# A nanobody against a DUF4286 family protein

Our target was a DUF4286 family protein from an Alphaproteobacteria bacterium.

Target sequence: MYVKVVQFTSTSKMQKDMLGAYLQNIWFPQLIELGALSCRYVSLDGTKSMMINMFPDEAIGDSVKVGREEQRNELVQQHKFTVFKGYSEYFLEK

Starting nanobody: QVQLQESGGGLVQAGGSLRLSCAGSGRMDDITGDAWFRQAPGKEREFVSSIFIKFGLQVYRDSVKGRFTIARDNAANAVYLQMNSLKPEDTAVYYCAASDNRTNSDYWGQGTQVTVSS

In silico complex, binder last:
């Protein structure tokens, strides 16, 4: 499985809450429809958060786009983010 | 300074409608988006809907999608929340909020009570 982790730092607490709602209600459902296996949101301290998304492979993980580019760009201007990605090598599940 | 004032709350029967208004005043040039939040007694404040100013991205919490509509009148510095098909679980104090990207400041209104009777 291919994993993408995005860490966010929002410009304010309200912007963090708006980002979380956008991810939960728009981004994640559409990402699942486009081929993601799972989506998770983690609220961290202060204005920090992250999402953890899993895909069948890199081709799907790097090609999926949600919504229009200009709308995504407007949203992301309120948040700094760093992307980490790679294949999961070792894991256990219950 | 940005000041926000909600209006349009009240008591309504389940299945009814209300339209909330949020009037903004002061220095609005740097506001990037507006949002509605709500808080029921004993619960945490929760996101309801938002609208971003430049390209009009609208976001709704899942439980209100299809029933609530957010709109912004940029000339009037006002944001509206049209609430249709209201349910008792929509009962809360509704707050409008705005975010200023120049100062990284959040602005909140005083709130307006919405009560939906069964």
């Amino acid at each position: 499985m291919y994993v993408k982790v995005v860490q966010f730092t929002s410009t304010s607490k309200m912007q963090k809450d708006m980002l979380g709602a956008y991810l939960q209600n728009i981004w994640f459902p559409q990402l699942i429809e486009l081929g993601a296996l799972s989506c998770r949101y983690v609220s961290l301290d202060g204005t920090k958060s992250m999402m953890i998304n899993m895909f069948p492979d890199e081709a799907i993980g790097d090609s999926v786009k949600v919504g229009r580019e200009e709308q995504r760009n407007e949203l992301v201007q309120q948040h700094k983010f760093t992307v980490f990605k790679g294949y999961s090598e070792y894991f256990l599940e219950k | 300074q940005v000041q926000l004032q909600e209006s349009g709350g009240g008591l309504v029967q389940a299945g009814g409608s209300l339209r909330l208004s949020c009037a903004g005043s002061g220095r609005m040039d740097d506001i990037t988006g507006d949002a509605w939040f709500r808080q029921a007694p004993g619960k945490e404040r929760e996101f309801v809907s938002s609208i971003f100013i430049k390209f009009g991205l609208q976001v709704y919490r899942d439980s209100v999608k299809g029933r609530f509509t957010i709109a912004r009148d940029n000339a009037a510095n006002a944001v509206y929340l049209q609430m249709n098909s209201l349910k008792p679980e929509d009962t809360a104090v509704y707050y409008c909020a705005a975010s200023d990207n120049r100062t990284n400041s959040d602005y909140w209104g005083q709130g307006t009570q919405v009560t939906v009777s069964s």

Everything said here about structure and binding was predicted by computation, not measured.

## CDR2 and neighbouring CDR1

Let's begin with a variant that paired F52V with L57Y, numbering the nanobody sequentially along its chain. The binder's Phe52 had rested against the target's Met18, Glu74 and Leu75, and its Leu57 against Tyr22 and Gln71. With both mutations in place, the target was predicted to be engaged about as well as by the starting design. That design remained the incumbent, the best so far and the parent of the next variant.

Val52 made no lasting contact, while Tyr57 lay against the target's Ile26 and Gln71 and hydrogen-bonded to the latter. The binder also lost backbone hydrogen bonds from positions 54 and 55 to the target's Glu74. Perhaps the tyrosine made up for those losses.

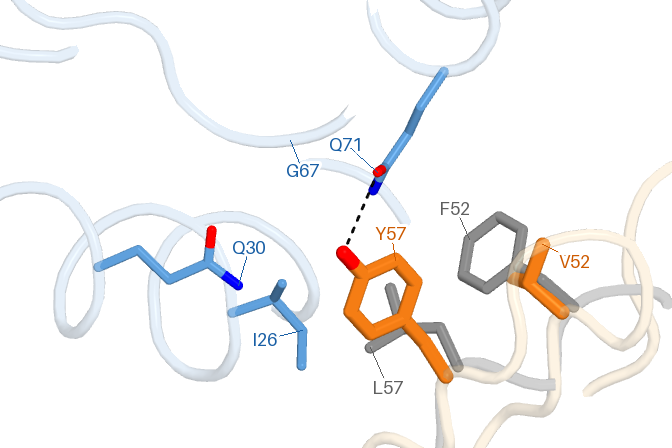
F52V and L57Y near the target's Ile26 and Gln71, with the old binder laid onto the new pose, old side chains in gray, new ones in orange and target residues in blue. Each close-up shows one of several predicted models, with close polar atoms joined by dashes; a bond that most other predictions lack is treated as absent in the text.

Next came S50F, at a serine that had touched the target's Met18. This variant was predicted to bind less strongly than the incumbent. It could not be placed on the target with confidence, so we have no new contacts to examine. A reasonable guess is that the ring needed more room than the site offered.

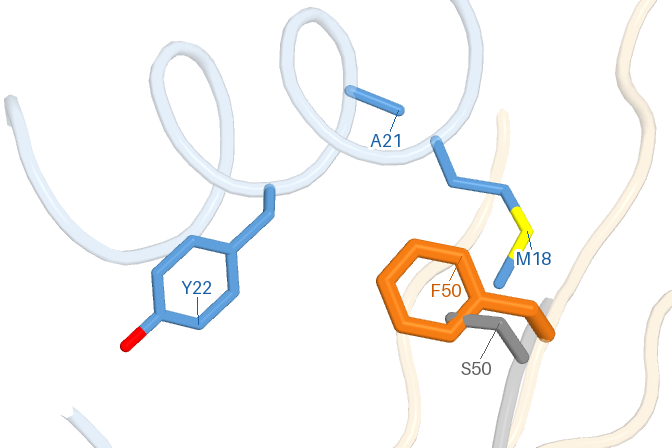
S50F with the target's Met18, Ala21 and Tyr22.

Now consider A35F with F55H. The binder's Ala35 had touched the target's Met18, while Phe55 had lain against the target's Glu70 and Glu74, with a backbone hydrogen bond to Glu74. Once these mutations were made, the binder was expected to grip more loosely than the incumbent.

Phe35 reached Met14 as well as Met18 on the target, but His55 kept only Glu70. Backbone hydrogen bonds from the binder's Lys54 and Asp62, to the target's Glu74 and Asn25 respectively, went too. Crowding at position 35 or the loosened hold on Glu74 could have been responsible.

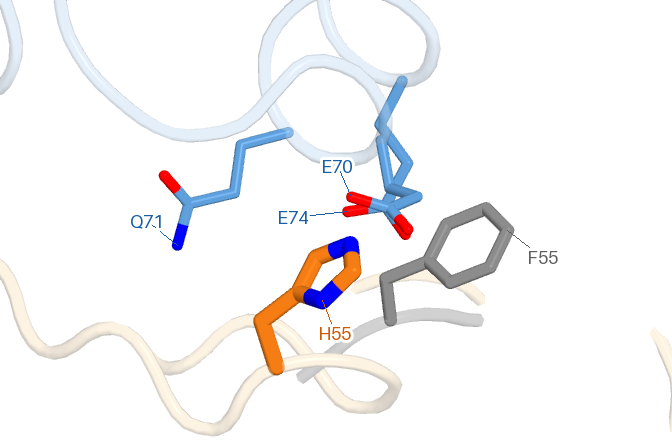
F55H with the target's Glu70, Gln71 and Glu74.

What about T32G and D34G, both in CDR1? Thr32 had leaned on the target's Gln78, and Asp34 had only grazed its Met18. The modelled interaction kept roughly the strength of the incumbent's, and the mutations were not retained.

Neither glycine held a steady contact. The binder's Ser50 and Phe52 also let go of the target's Met18, and Lys54 lost its backbone bond to the target's Glu74. Apparently neither the old side chains nor these contacts were essential here.

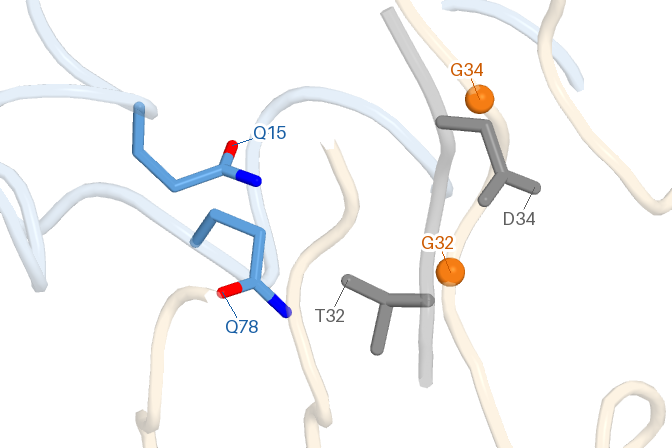
T32G and D34G with the target's Gln15 and Gln78.

Another variant combined D34Y with F55S. Recall that the binder's Asp34 had hardly reached the target's Met18, and that Phe55 had lain on the target's Glu70 and Glu74. This variant was predicted to be a stronger binder than the incumbent, and it took over, carrying both mutations forward.

Tyr34 merely brushed the target's Met14 and Met18. Ser55 sat against the target's Glu70 and Gln71, kept the backbone bond to Glu74 and added a side-chain hydrogen bond to it. A hydroxyl is a natural partner for a carboxylate, which makes serine the tempting explanation, although we cannot separate its effect from the tyrosine's.

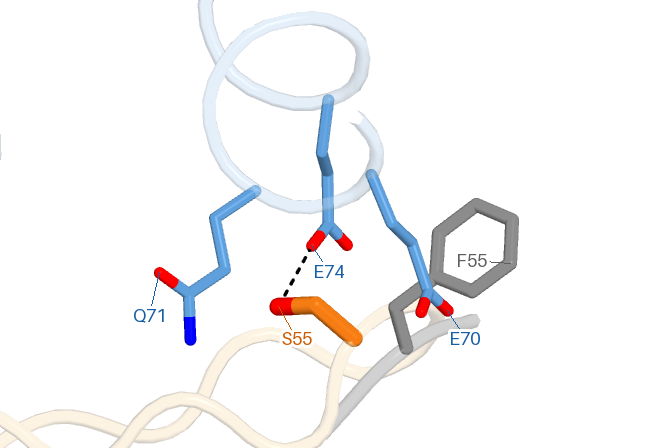
F55S with the target's Glu70, Gln71 and Glu74.

## CDR2 and CDR3 along the target's helices

Take S55L with S99G. The binder's Ser55 had been hydrogen-bonded to the target's Glu74, and Ser99, in CDR3, had touched the target's Met14 and Gln15. The prediction for this pair: probable impairment, and a large one.

No reliable binding arrangement emerged, so we can only reason from chemistry. Leucine had no hydroxyl to offer the glutamate, and glycine may have cost CDR3 both packing and rigidity.

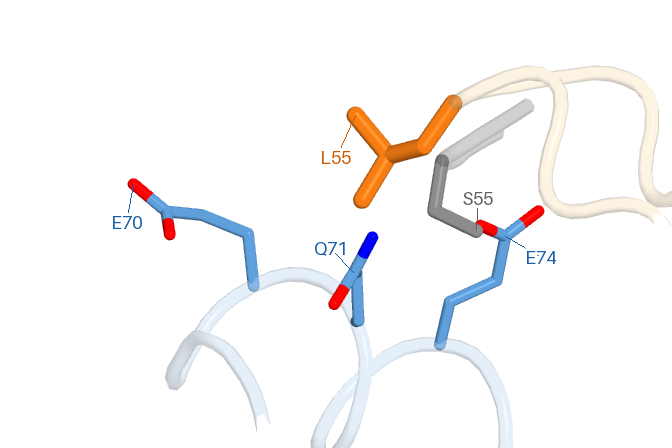
S55L with the target's Glu70, Gln71 and Glu74.

K54F and S55V changed two neighbours in CDR2. Lys54 and Ser55 had each bonded to the target's Glu74 through the backbone, and the serine through its side chain too. With these mutations in place, the target was engaged less well in the model than by the incumbent.

Phe54 still touched Glu74, and Val55 the target's Glu70 and Gln71, but their hydrogen bonds were gone. Nonpolar contact seemed a poor substitute on this acidic patch, whichever mutation mattered more.

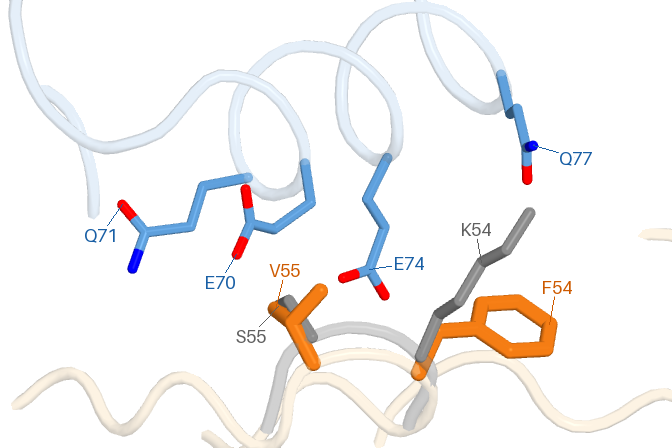
K54F and S55V with the target's Glu70, Gln71, Glu74 and Gln77.

One position over, I53L replaced an isoleucine that had only skimmed the target's Glu74. The variant was predicted to bind about as strongly, and the incumbent stayed.

Leu53 was just as peripheral, as one might expect of a swap between such similar side chains. Elsewhere the binder's Trp108 gained contact with the target's Met14 while Ser99 lost it.

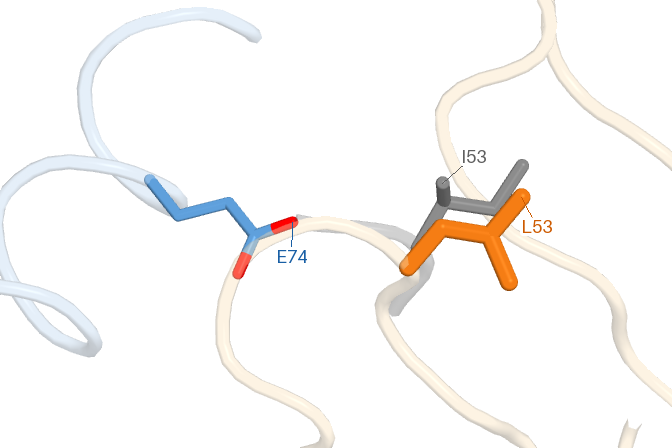
I53L with the target's Glu74.

Over in CDR3, A97Y changed an alanine that had sat against the target's Met14. Once it was made, the binder's computed grip was looser than the incumbent's.

Tyr97 left Met14, touched the target's Met18 and hydrogen-bonded to its Gln15. The binder's Glu44 even formed a salt bridge with the target's Lys13. But look at the price: the binder's Phe37 lost the target's Asp17, and Ser50 and Phe52 lost Met18. The large ring probably shifted how the surfaces fitted, and new polar contacts did not compensate.

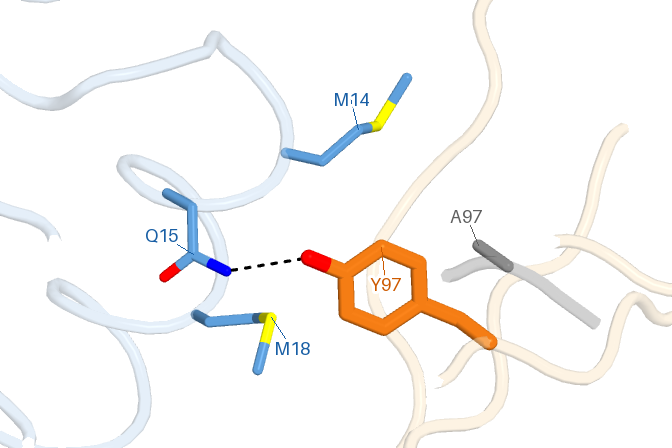
A97Y with the target's Met14, Gln15 and Met18.

Then came F52L with S99D. In the incumbent, Phe52 had touched the target's Met18 and Glu74, and Ser99 its Met14 and Gln15. The predicted interaction lost strength against the incumbent.

Leu52 met the target's Glu74 and Leu75 but not Met18. Asp99 kept the serine's contacts and formed hydrogen bonds to the target's Ser12 and Gln15. Burying a charge beside methionine may have cost more than those bonds returned, though the missing ring at 52 could also have contributed.

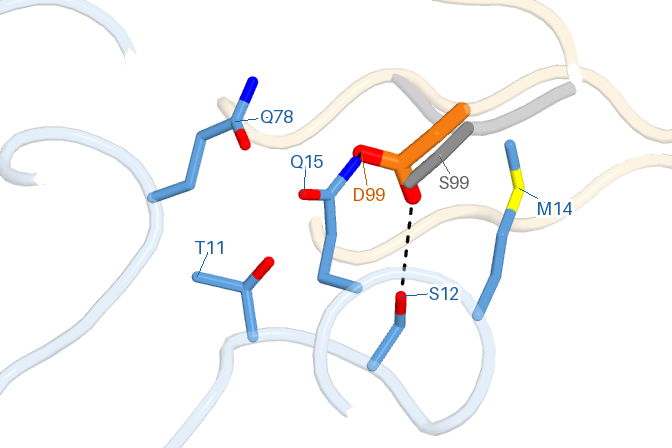
S99D with the target's Ser12, Met14 and Gln15.

Back in CDR2, K54L was paired with Q58W. Lys54 had touched the target's Glu74 and bonded to it through the backbone, while Gln58 had scarcely reached the target's Ile26. This variant was computed to be a weaker binder than the incumbent.

Both new residues kept those same contacts, and the only loss was between the binder's Ala35 and the target's Met18. The contacts explain little here. Possibly the lysine's positive charge had been useful near the target's glutamates.

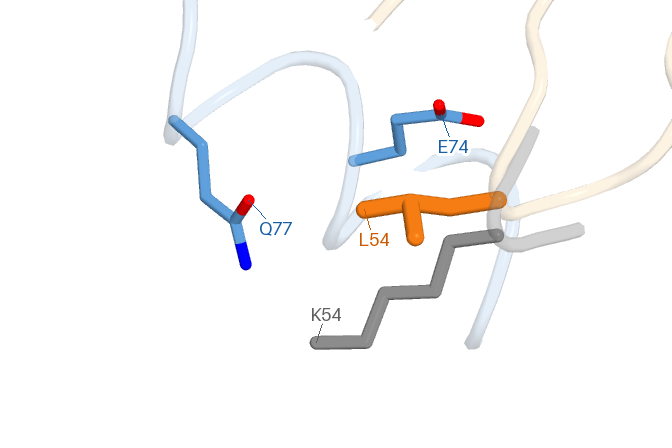
K54L with the target's Glu74 and Gln77.

F52Y and S99V brought us back to the binder's Phe52, which had lain on the target's Met18 and Glu74, and to Ser99, on the target's Met14 and Gln15. The computed verdict: probable improvement. Both mutations passed into the new incumbent.

Tyr52 kept the ring's contacts and added the target's Leu75, while Val99 reached Met18 as well as Met14 and Gln15. The binder's Phe37 gained Met18 and its Trp108 gained Met14, although Ser50 lost Met18 and Asp106 lost its bond to the Met14 backbone. Fuller nonpolar packing around the target's methionines is a plausible reason, with the credit belonging to the pair.

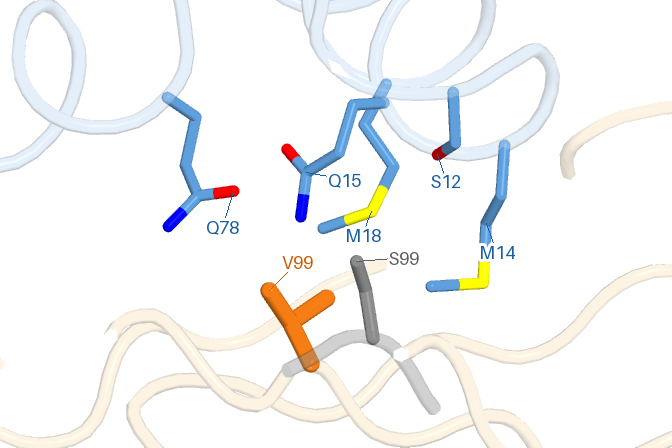
S99V with the target's Met14, Gln15 and Met18.

## The CDR2 loop and strand

Now consider K54W with V59G. The binder's Lys54 had made its backbone bond to the target's Glu74, and Val59 had nestled among the target's Ala21, Tyr22 and Ile26. With these mutations in place, predicted engagement of the target was far worse than the incumbent's.

Both new residues made only glancing contact, and the backbone bond disappeared. Despite some gains elsewhere, the binder's Ala35 and Phe37 came away from the target's Met18, and Phe37 from Asp17 too. Glycine may have left a gap against the helix, while tryptophan removed a charge and perhaps unsettled the loop.

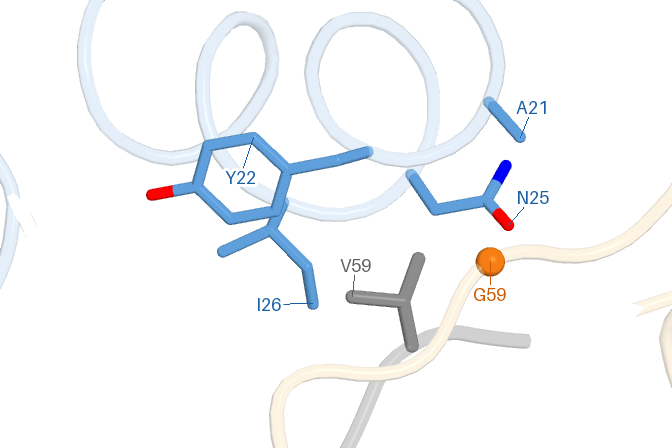
V59G with the target's Ala21, Tyr22, Asn25 and Ile26.

S55R came with L57G. The binder's Ser55 had touched the target's Gln71 and hydrogen-bonded to Glu74, and Leu57 had spanned the target's Tyr22 and Gln71. This variant was expected to bind far less strongly than the incumbent.

Arg55 retained only the backbone bond, Gly57 had no stable contact, and the binder's Phe37 lost the target's Met18. You might have expected arginine to form a salt bridge with a glutamate, but none appeared. Losing the hydroxyl and the leucine's packing together probably explains the drop.

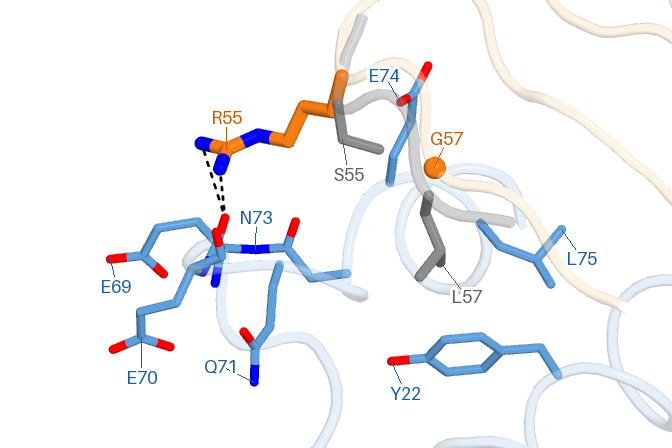
S55R and L57G with the target's Tyr22, Glu70, Gln71 and Glu74.

## Beside the target's Gln77 and Ile26

N101G replaced a CDR3 asparagine that had hydrogen-bonded to the target's Gln77. Once it was made, the binder was predicted to grip more tightly, and this variant became the incumbent.

Gly101 itself had no persistent contact. The binder's Asp106 gained a hydrogen bond to the target's Gln15, while Asp62 lost its backbone bond to the target's Asn25. Here we can credit a single mutation, although the contacts leave the reason open. Glycine may have let the loop settle into a more comfortable shape.

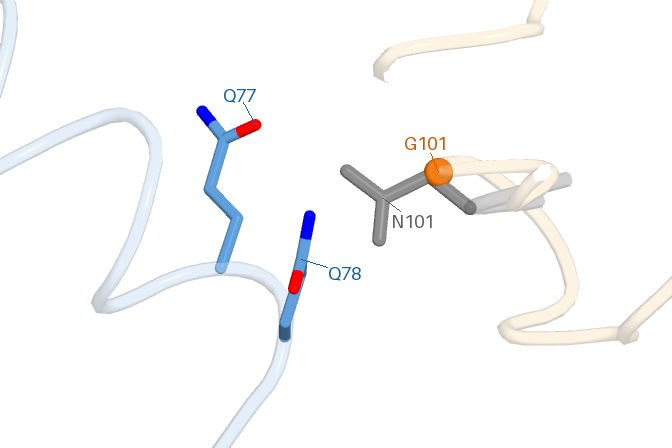
N101G with the target's Gln77 and Gln78.

Q58L changed the CDR2 glutamine that had just brushed the target's Ile26. The modelled interaction kept about the incumbent's strength, so the mutation was left behind. Leu58 touched Ile26 just as faintly, suggesting that this position lay too far out for leucine to help.

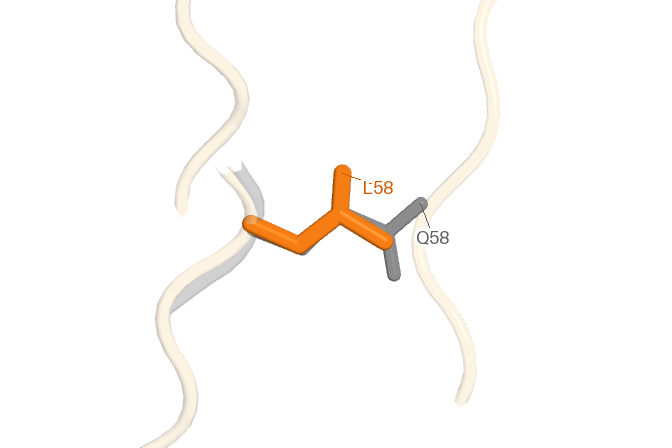
Q58L, with no target residue near enough to be drawn.

## The interface as a whole

So where did we end up? The best design carried D34Y, F52Y, F55S, S99V and N101G. It was predicted to bind far better than the starting nanobody, and its interface was modelled with confidence.

Final nanobody: QVQLQESGGGLVQAGGSLRLSCAGSGRMDDITGYAWFRQAPGKEREFVSSIYIKSGLQVYRDSVKGRFTIARDNAANAVYLQMNSLKPEDTAVYYCAAVDGRTNSDYWGQGTQVTVSS

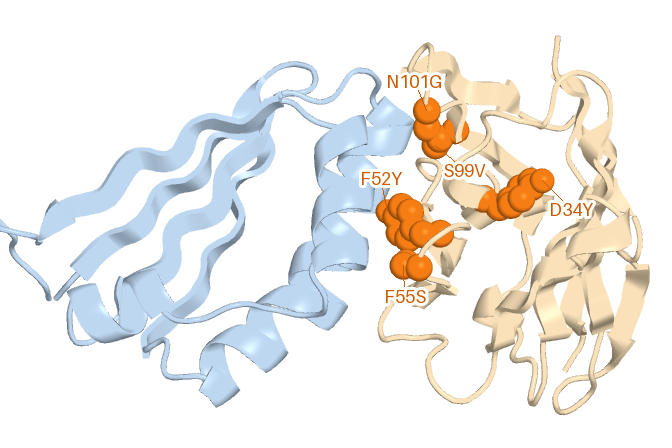
The final complex, with the target in pale blue, the binder in pale orange and side chains that differ from the start as orange spheres.

What did this target want from a binder? The predictions favored a close nonpolar fit around its Met14 and Met18. On the binder, that meant aromatic rings at 37, 47, 52 and 108, valine at 99, and small alanines at 35 and 97. Leu57 and Val59 extended that surface to the target's Ala21 and Tyr22.

Around this core, they favored well-placed polar groups. The binder's Ser55 and the backbone of Lys54 held the target's Glu74, and Asp106 bonded to the target's Ser12 and Gln15. At binder position 101, glycine was preferred even to a hydrogen-bonding asparagine.

The predictions argued against large rings at binder positions 50 and 97. With less certainty, because the mutations came in pairs, they also argued against a ring at 35, glycine at 57, 59 or 99, aspartate at 99, nonpolar replacements for Lys54, and the larger side chains tried in place of Ser55.